# Editing a nanobody against a cyanobacterial DUF6883 domain

The starting nanobody covers a largely hydrophobic face formed by the target's strands, along with a neighbouring loop. The target is a DUF6883 domain-containing protein from Cyanophyceae. All structures and outcomes here are computed by a predictive model, and real binding may differ.

Target: MTAIRQLATTNKAVEDNTNEYGTFYTIAGNLQGVNGQNLAVITVWLESKHDGSFRFITLKPKKD

Starting nanobody: QVQLVESGGGSVQPGESLRLSCQASGRIDFFLAMAWYRQAPGKQRELVARISAGGTITYGDSAWGRFTISRDNTRNTVYLQMTSLNVEDTAVYYCNGLRARIGPRIGLVDYWGRGTQVTVSS

Modelled complex:
Amino acid sequence: MTAIRQLATTNKAVEDNTNEYGTFYTIAGNLQGVNGQNLAVITVWLESKHDGSFRFITLKPKKD
Amino acid sequence: QVQLVESGGGSVQPGESLRLSCQASGRIDFFLAMAWYRQAPGKQRELVARISAGGTITYGDSAWGRFTISRDNTRNTVYLQMTSLNVEDTAVYYCNGLRARIGPRIGLVDYWGRGTQVTVSS
């Protein structure tokens, strides 16, 4: 039982696309549940054109 | 934990140049952004320069035209090239890395180095 007690492994931040709000990045990761099961996920982040700050947008399951 | 270690600080005379280096214990392309901040005595910490994973660079007001941030992913190192230094640039310079935290709470985590002193005096 480790995943909920720890941050998931994070991978390379990959630039995805750019729009009027800024630049989007995707980061693949794994969430490890209390029973040791892994859930592969994709997280989406936005780098703001306004001030360069980052914010989390969404999380979705990673499809093979 | 990821460690960031600054080097290259020191004492110089006005008009001279310095290059600061920040070595990461892990891969720097796992960070959303890397940055240099500085803090002079009695002042708040301020952004000097930031470079995002996609290569976008933002300079703070104090750095415009004189300082250049760059990174070398193969050496896991971020640099700050400082030119035309003056006494107002005297400060402790800190390396910063912004990383995603993906876990029970999703968010952003800042990693900070211990800082390197830059002193500009006659």

Numbering is sequential along each chain, with no antibody scheme. The covered face includes the target's Tyr25, Ile27, Trp45, Phe54 and Phe56, with Glu47 at its edge, and the loop includes Asn11 to Ala13. Each mutant is made from and compared with the incumbent, the best design so far. Edited positions are always the binder's.

## 1. D29S and P104S

Asp29 in CDR1 rests on the target's Lys12 and forms a backbone hydrogen bond with its Ala13, while Pro104 in CDR3 touches its Ile4. The mutant ranks about level, so the starting design stays. Both serines make only faint contact, and the binder's Leu32 leaves the target's Trp45. New CDR3 contacts with the target's Gly29, Leu31 and Gln32 may offset these losses.

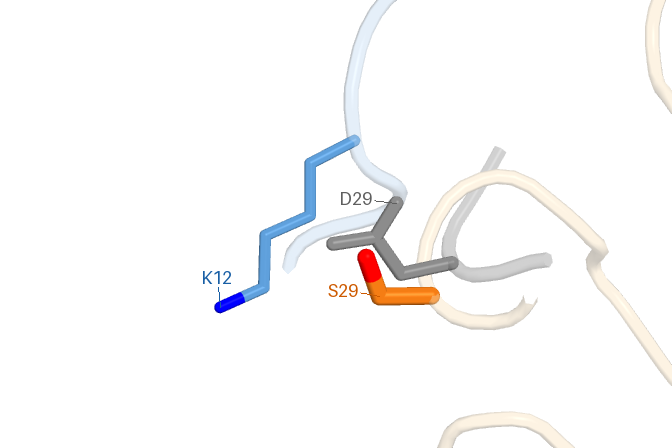
D29S beside the target's Lys12, with the old side chain gray, the new one orange and target residues blue. In every panel, a dashed line is a polar contact in that particular model; some don't hold up in repeat predictions, and the text doesn't count them.

## 2. G54E

The backbone of Gly54 in CDR2 hydrogen-bonds to the target's Tyr25. Glutamate here is predicted to be severely damaging. The model cannot place the mutant reliably, perhaps because this spot has no room for a side chain.

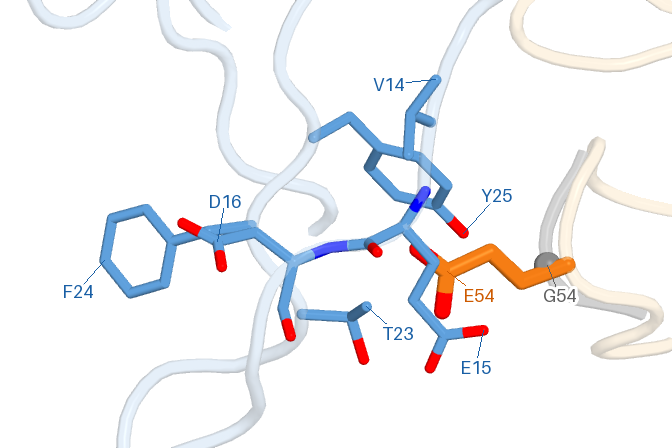
G54E with the target's Glu15, Thr23 and Tyr25.

## 3. L98F and I102V

In CDR3, Leu98 lies against the target's Phe54, and Ile102 against its Ile27 and Thr43. The pair ranks far worse, with no dependable binding mode. Phenylalanine might crowd one contact, or valine might underfill the other.

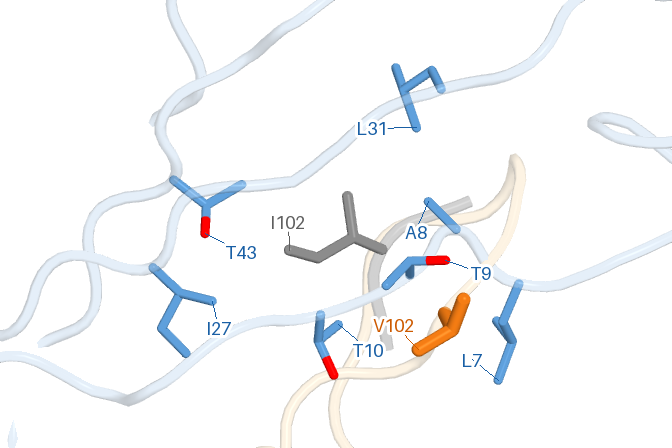
I102V with the target's Ile27, Leu31 and Thr43.

## 4. R99G and Y111S

Both positions are in CDR3, where Arg99 grazes the target's Thr10 and Tyr111 makes no lasting contact. These edits are expected to enhance affinity, and the mutant becomes the incumbent. Neither new residue holds on to the target, so contacts do not explain the gain. Smaller residues may let the loop settle more easily.

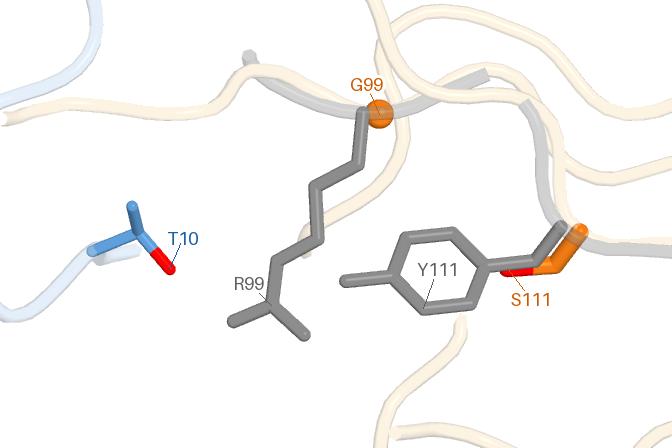
R99G and Y111S, with the target's Thr10.

## 5. G54L and L98M

Gly54 now sits lightly by the target's Glu15 and Tyr25, and Leu98 still meets its Phe54. By the model, this mutant is much less likely to bind. Its placement is uncertain. Bulk at position 54 is again a suspect, although the flexible methionine could contribute.

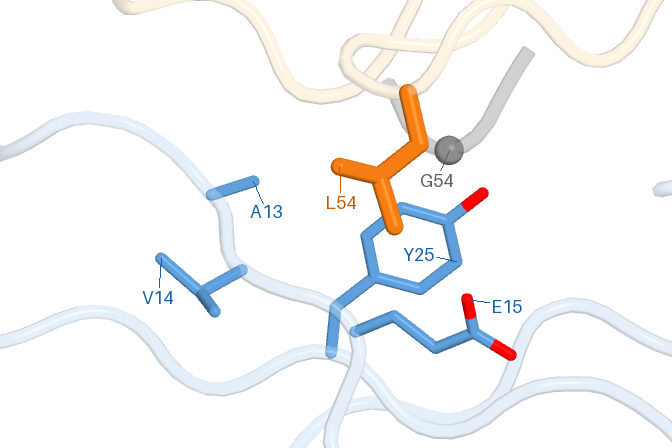
G54L with the target's Glu15 and Tyr25.

## 6. L98P

Proline replaces the leucine that contacts the target's Phe54. Predicted affinity falls sharply, and no convincing complex emerges. Proline shortens the hydrophobic reach and removes a backbone NH, so it may disturb both the contact and the base of CDR3.

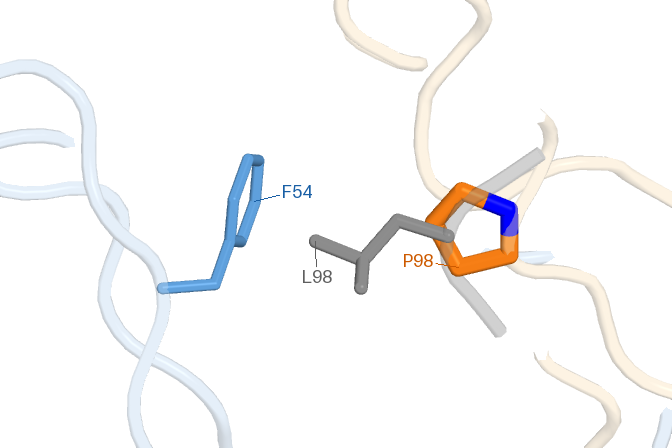
L98P with the target's Phe54.

## 7. G54A and S111Y

Gly54, close to the target's Tyr25, gains a methyl group, and the noncontacting Ser111 reverts to tyrosine. The result is far inferior by the score and has no trustworthy pose. Since the starting design accommodates Tyr111, alanine is the likelier cause. Position 54 may need glycine's small size or backbone freedom.

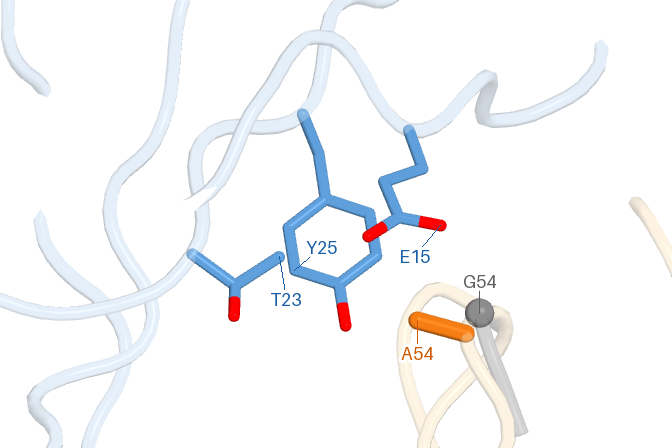
G54A with the target's Glu15, Thr23 and Tyr25.

## 8. S52M and G107E

Ser52 in CDR2 hydrogen-bonds to the target's Tyr25, and Gly107 in CDR3 brushes its Trp45. Together the edits are expected to reduce affinity greatly. The model finds no firm arrangement. Methionine removes the bonding hydroxyl and glutamate brings charge toward an aromatic surface, so either could be responsible.

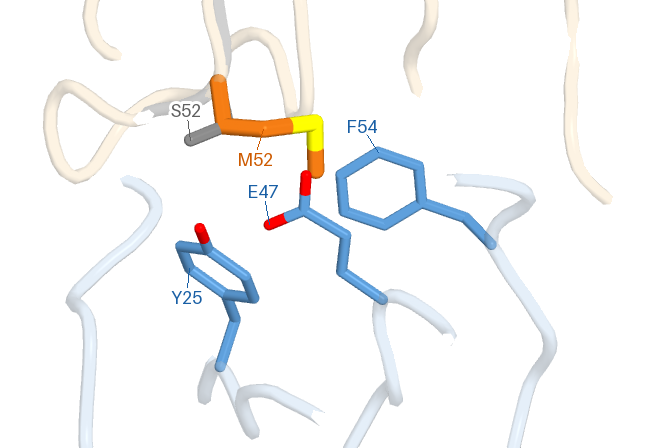
S52M with the target's Tyr25, Glu47 and Phe54.

## 9. R50N and L108I

Arg50 in CDR2 skims the target's Asp51 and Gly52, while Leu108 in CDR3 covers its Trp45 and Phe54. This mutant ranks far below the incumbent and cannot be positioned with confidence. Losing a positive charge near the aspartate may matter, as may isoleucine's branching closer to the backbone.

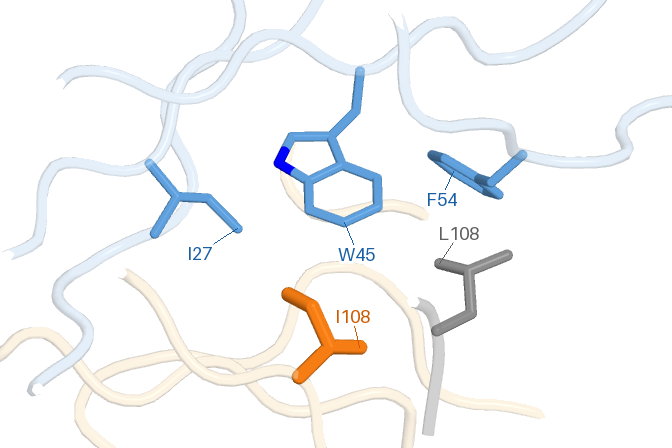
L108I with the target's Ile27, Trp45 and Phe54.

## 10. F30N and P104G

Phe30 in CDR1 lies along the target's Thr10, Asn11 and Lys12, and Pro104 now touches its Gln6. The combination is predicted to be highly damaging, leaving the binding mode unresolved. Asparagine offers less nonpolar surface, and glycine may loosen CDR3, but the two effects cannot be separated.

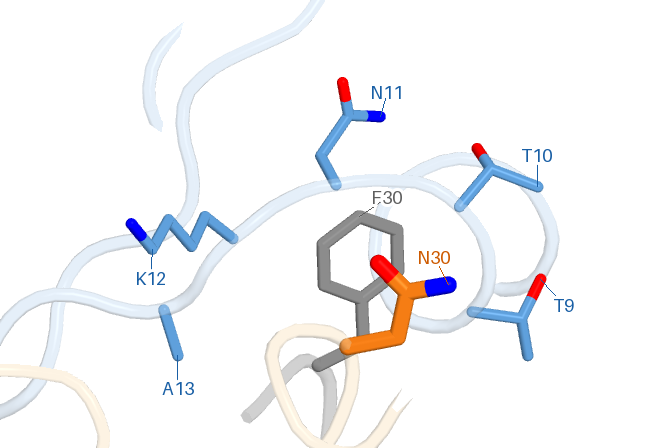
F30N with the target's loop from Thr9 to Ala13.

## 11. G107W

Gly107, at the fringe of the target's Trp45, becomes tryptophan. The model rates binding as far less likely. The nanobody shifts, and the new ring finds no stable partner on the target. Its bulk probably does not fit the earlier arrangement.

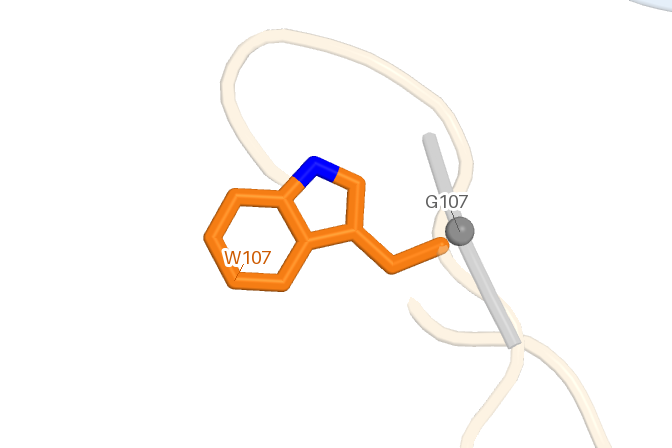
G107W, with no target residue near enough to be drawn.

## 12. A33V and L98M

Ala33 in CDR1 and Leu98 both press on the target's Phe54. By the score, the mutant is greatly inferior, and its pose is unreliable. Both replacements are hydrophobic, which suggests that shape also matters around this ring.

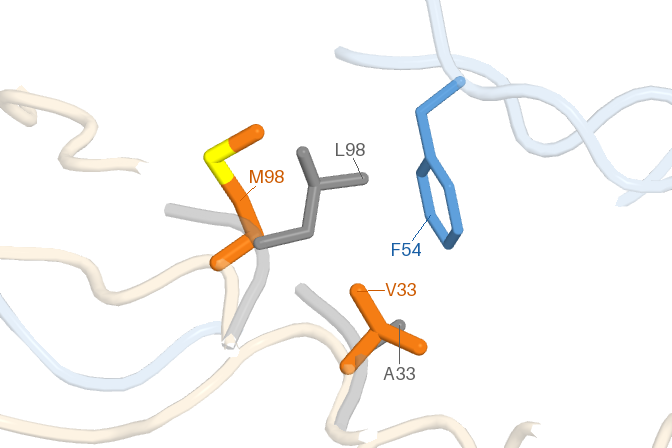
A33V and L98M with the target's Phe54.

## 13. T56H

Thr56 in CDR2 only just reaches the target's Glu47. Histidine is predicted to be advantageous and joins the incumbent. It packs against the target's Thr23 and hydrogen-bonds to Glu47. The longer side chain, with a ring that can donate a hydrogen bond, probably suits this polar edge.

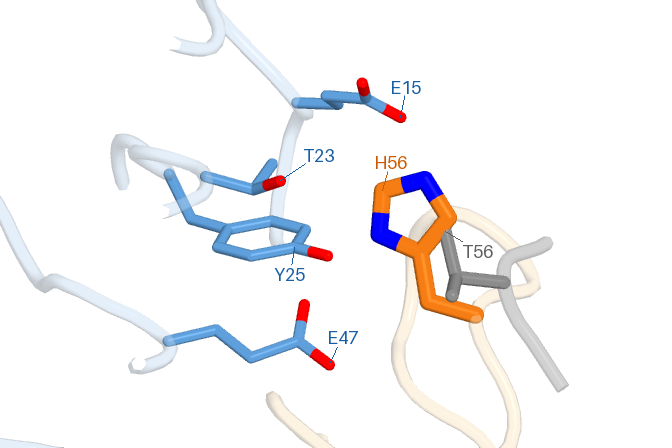
T56H with the target's Thr23, Tyr25 and Glu47.

## 14. I102D and I106L

In CDR3, Ile102 contacts the target's Ile27, Gly29, Leu31 and Thr43, while Ile106 contacts its Trp45, Phe56 and Leu59. A large drop in affinity is expected. Asp102 leaves the patch and merely grazes the target's Leu7 to Thr9. Leu106 keeps the target's Phe56 and Leu59 but trades Trp45 for Thr43. The cost of burying a charge is a plausible cause, though the leucine may add to it.

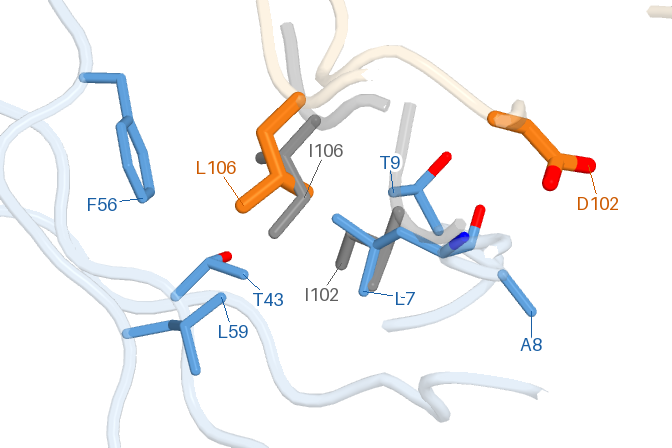
I102D and I106L with the target's Leu7, Ala8, Thr9, Thr43, Phe56 and Leu59.

## 15. L32Y and L98F

Leu32 in CDR1 nestles among the target's Tyr25, Ile27, Trp45 and Phe54, the last shared with Leu98. The mutant ranks much worse, with no credible placement. Two added rings may overfill this aromatic face.

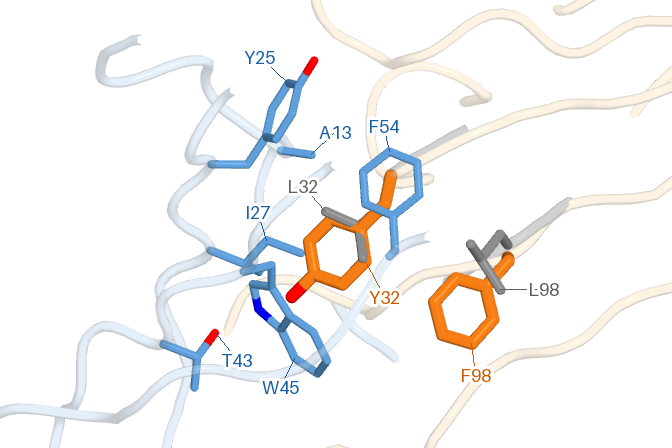
L32Y and L98F with the target's Tyr25, Ile27, Trp45 and Phe54.

## 16. F30T and A53L

Phe30 runs along the target's Thr9 to Lys12, and Ala53 in CDR2 touches its Ala13 and Tyr25. This mutant is more likely to bind, by the model, and takes over as incumbent. Thr30 keeps the target's Thr10 and Asn11, while Leu53 keeps both partners and may fill the space between them better. Elsewhere, contacts appear with the target's Gln6, Leu7 and Phe54, while those with its Gly52 and Leu59 are lost. Neither edit can be credited alone.

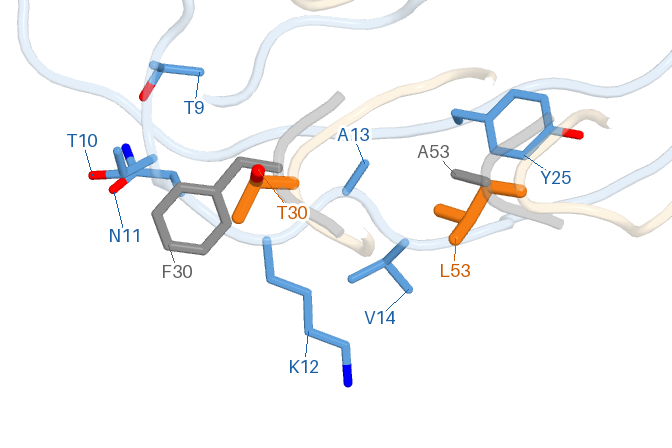
F30T and A53L with the target's Thr10, Asn11, Ala13 and Tyr25.

## 17. G99R

Gly99, in slight contact with the target's Ala8, reverts to arginine. The mutant ranks worse, and glycine stays. Both Arg99 and the binder's Val109 now pack against that alanine, so added contact does not guarantee a better prediction. Glycine may favor a better loop shape, which would also fit mutant 4.

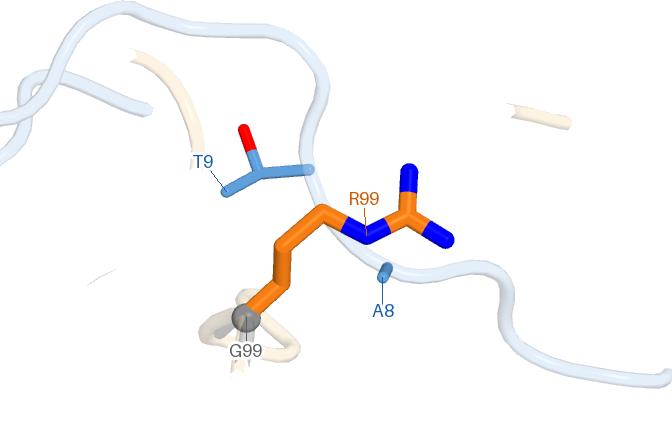
G99R with the target's Ala8 and Thr9.

## What this target wants

The best design is mutant 16, which carries F30T, A53L, T56H, R99G and Y111S. It ranks far better than the start, and its interface is predicted with confidence.

Final nanobody: QVQLVESGGGSVQPGESLRLSCQASGRIDTFLAMAWYRQAPGKQRELVARISLGGHITYGDSAWGRFTISRDNTRNTVYLQMTSLNVEDTAVYYCNGLGARIGPRIGLVDSWGRGTQVTVSS

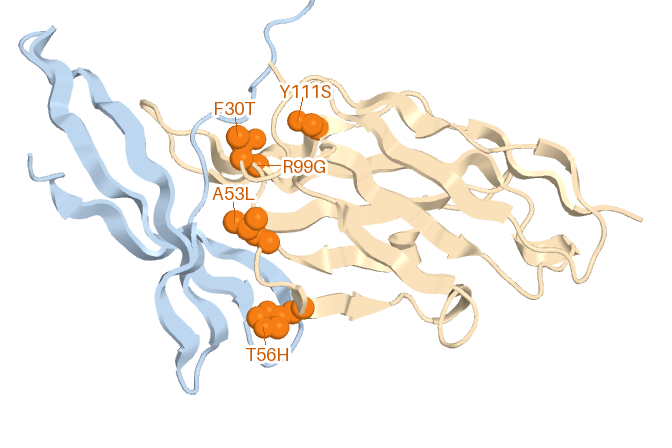
The final complex, with the target pale blue, the binder pale orange and side chains that differ from the start as orange spheres.

The predictions favor a closely fitted aliphatic core. The binder's Leu32, Ala33, Leu98, Ala100, Ile106 and Leu108 cover the face around the target's Trp45 and Phe54, and the binder's Ile102 reaches the target's Ile27 and Thr43. Every mutant that alters this core fares badly, although most carry two edits.

In CDR2, the model favors glycine at 54, whose backbone bonds to the target's Tyr25, and hydrogen-bond donors, Ser52 and His56, facing the target's Glu47. The binder's Leu53 and Thr30 are favored as a pair, and its Asp29 makes a backbone bond to the target's loop. In CDR3, glycine is preferred to the larger residues tried at 99 and 107.

The predictions argue against side chains at binder position 54, bulk at 107, proline at 98 and, less certainly, charge or extra aromatic rings in the core.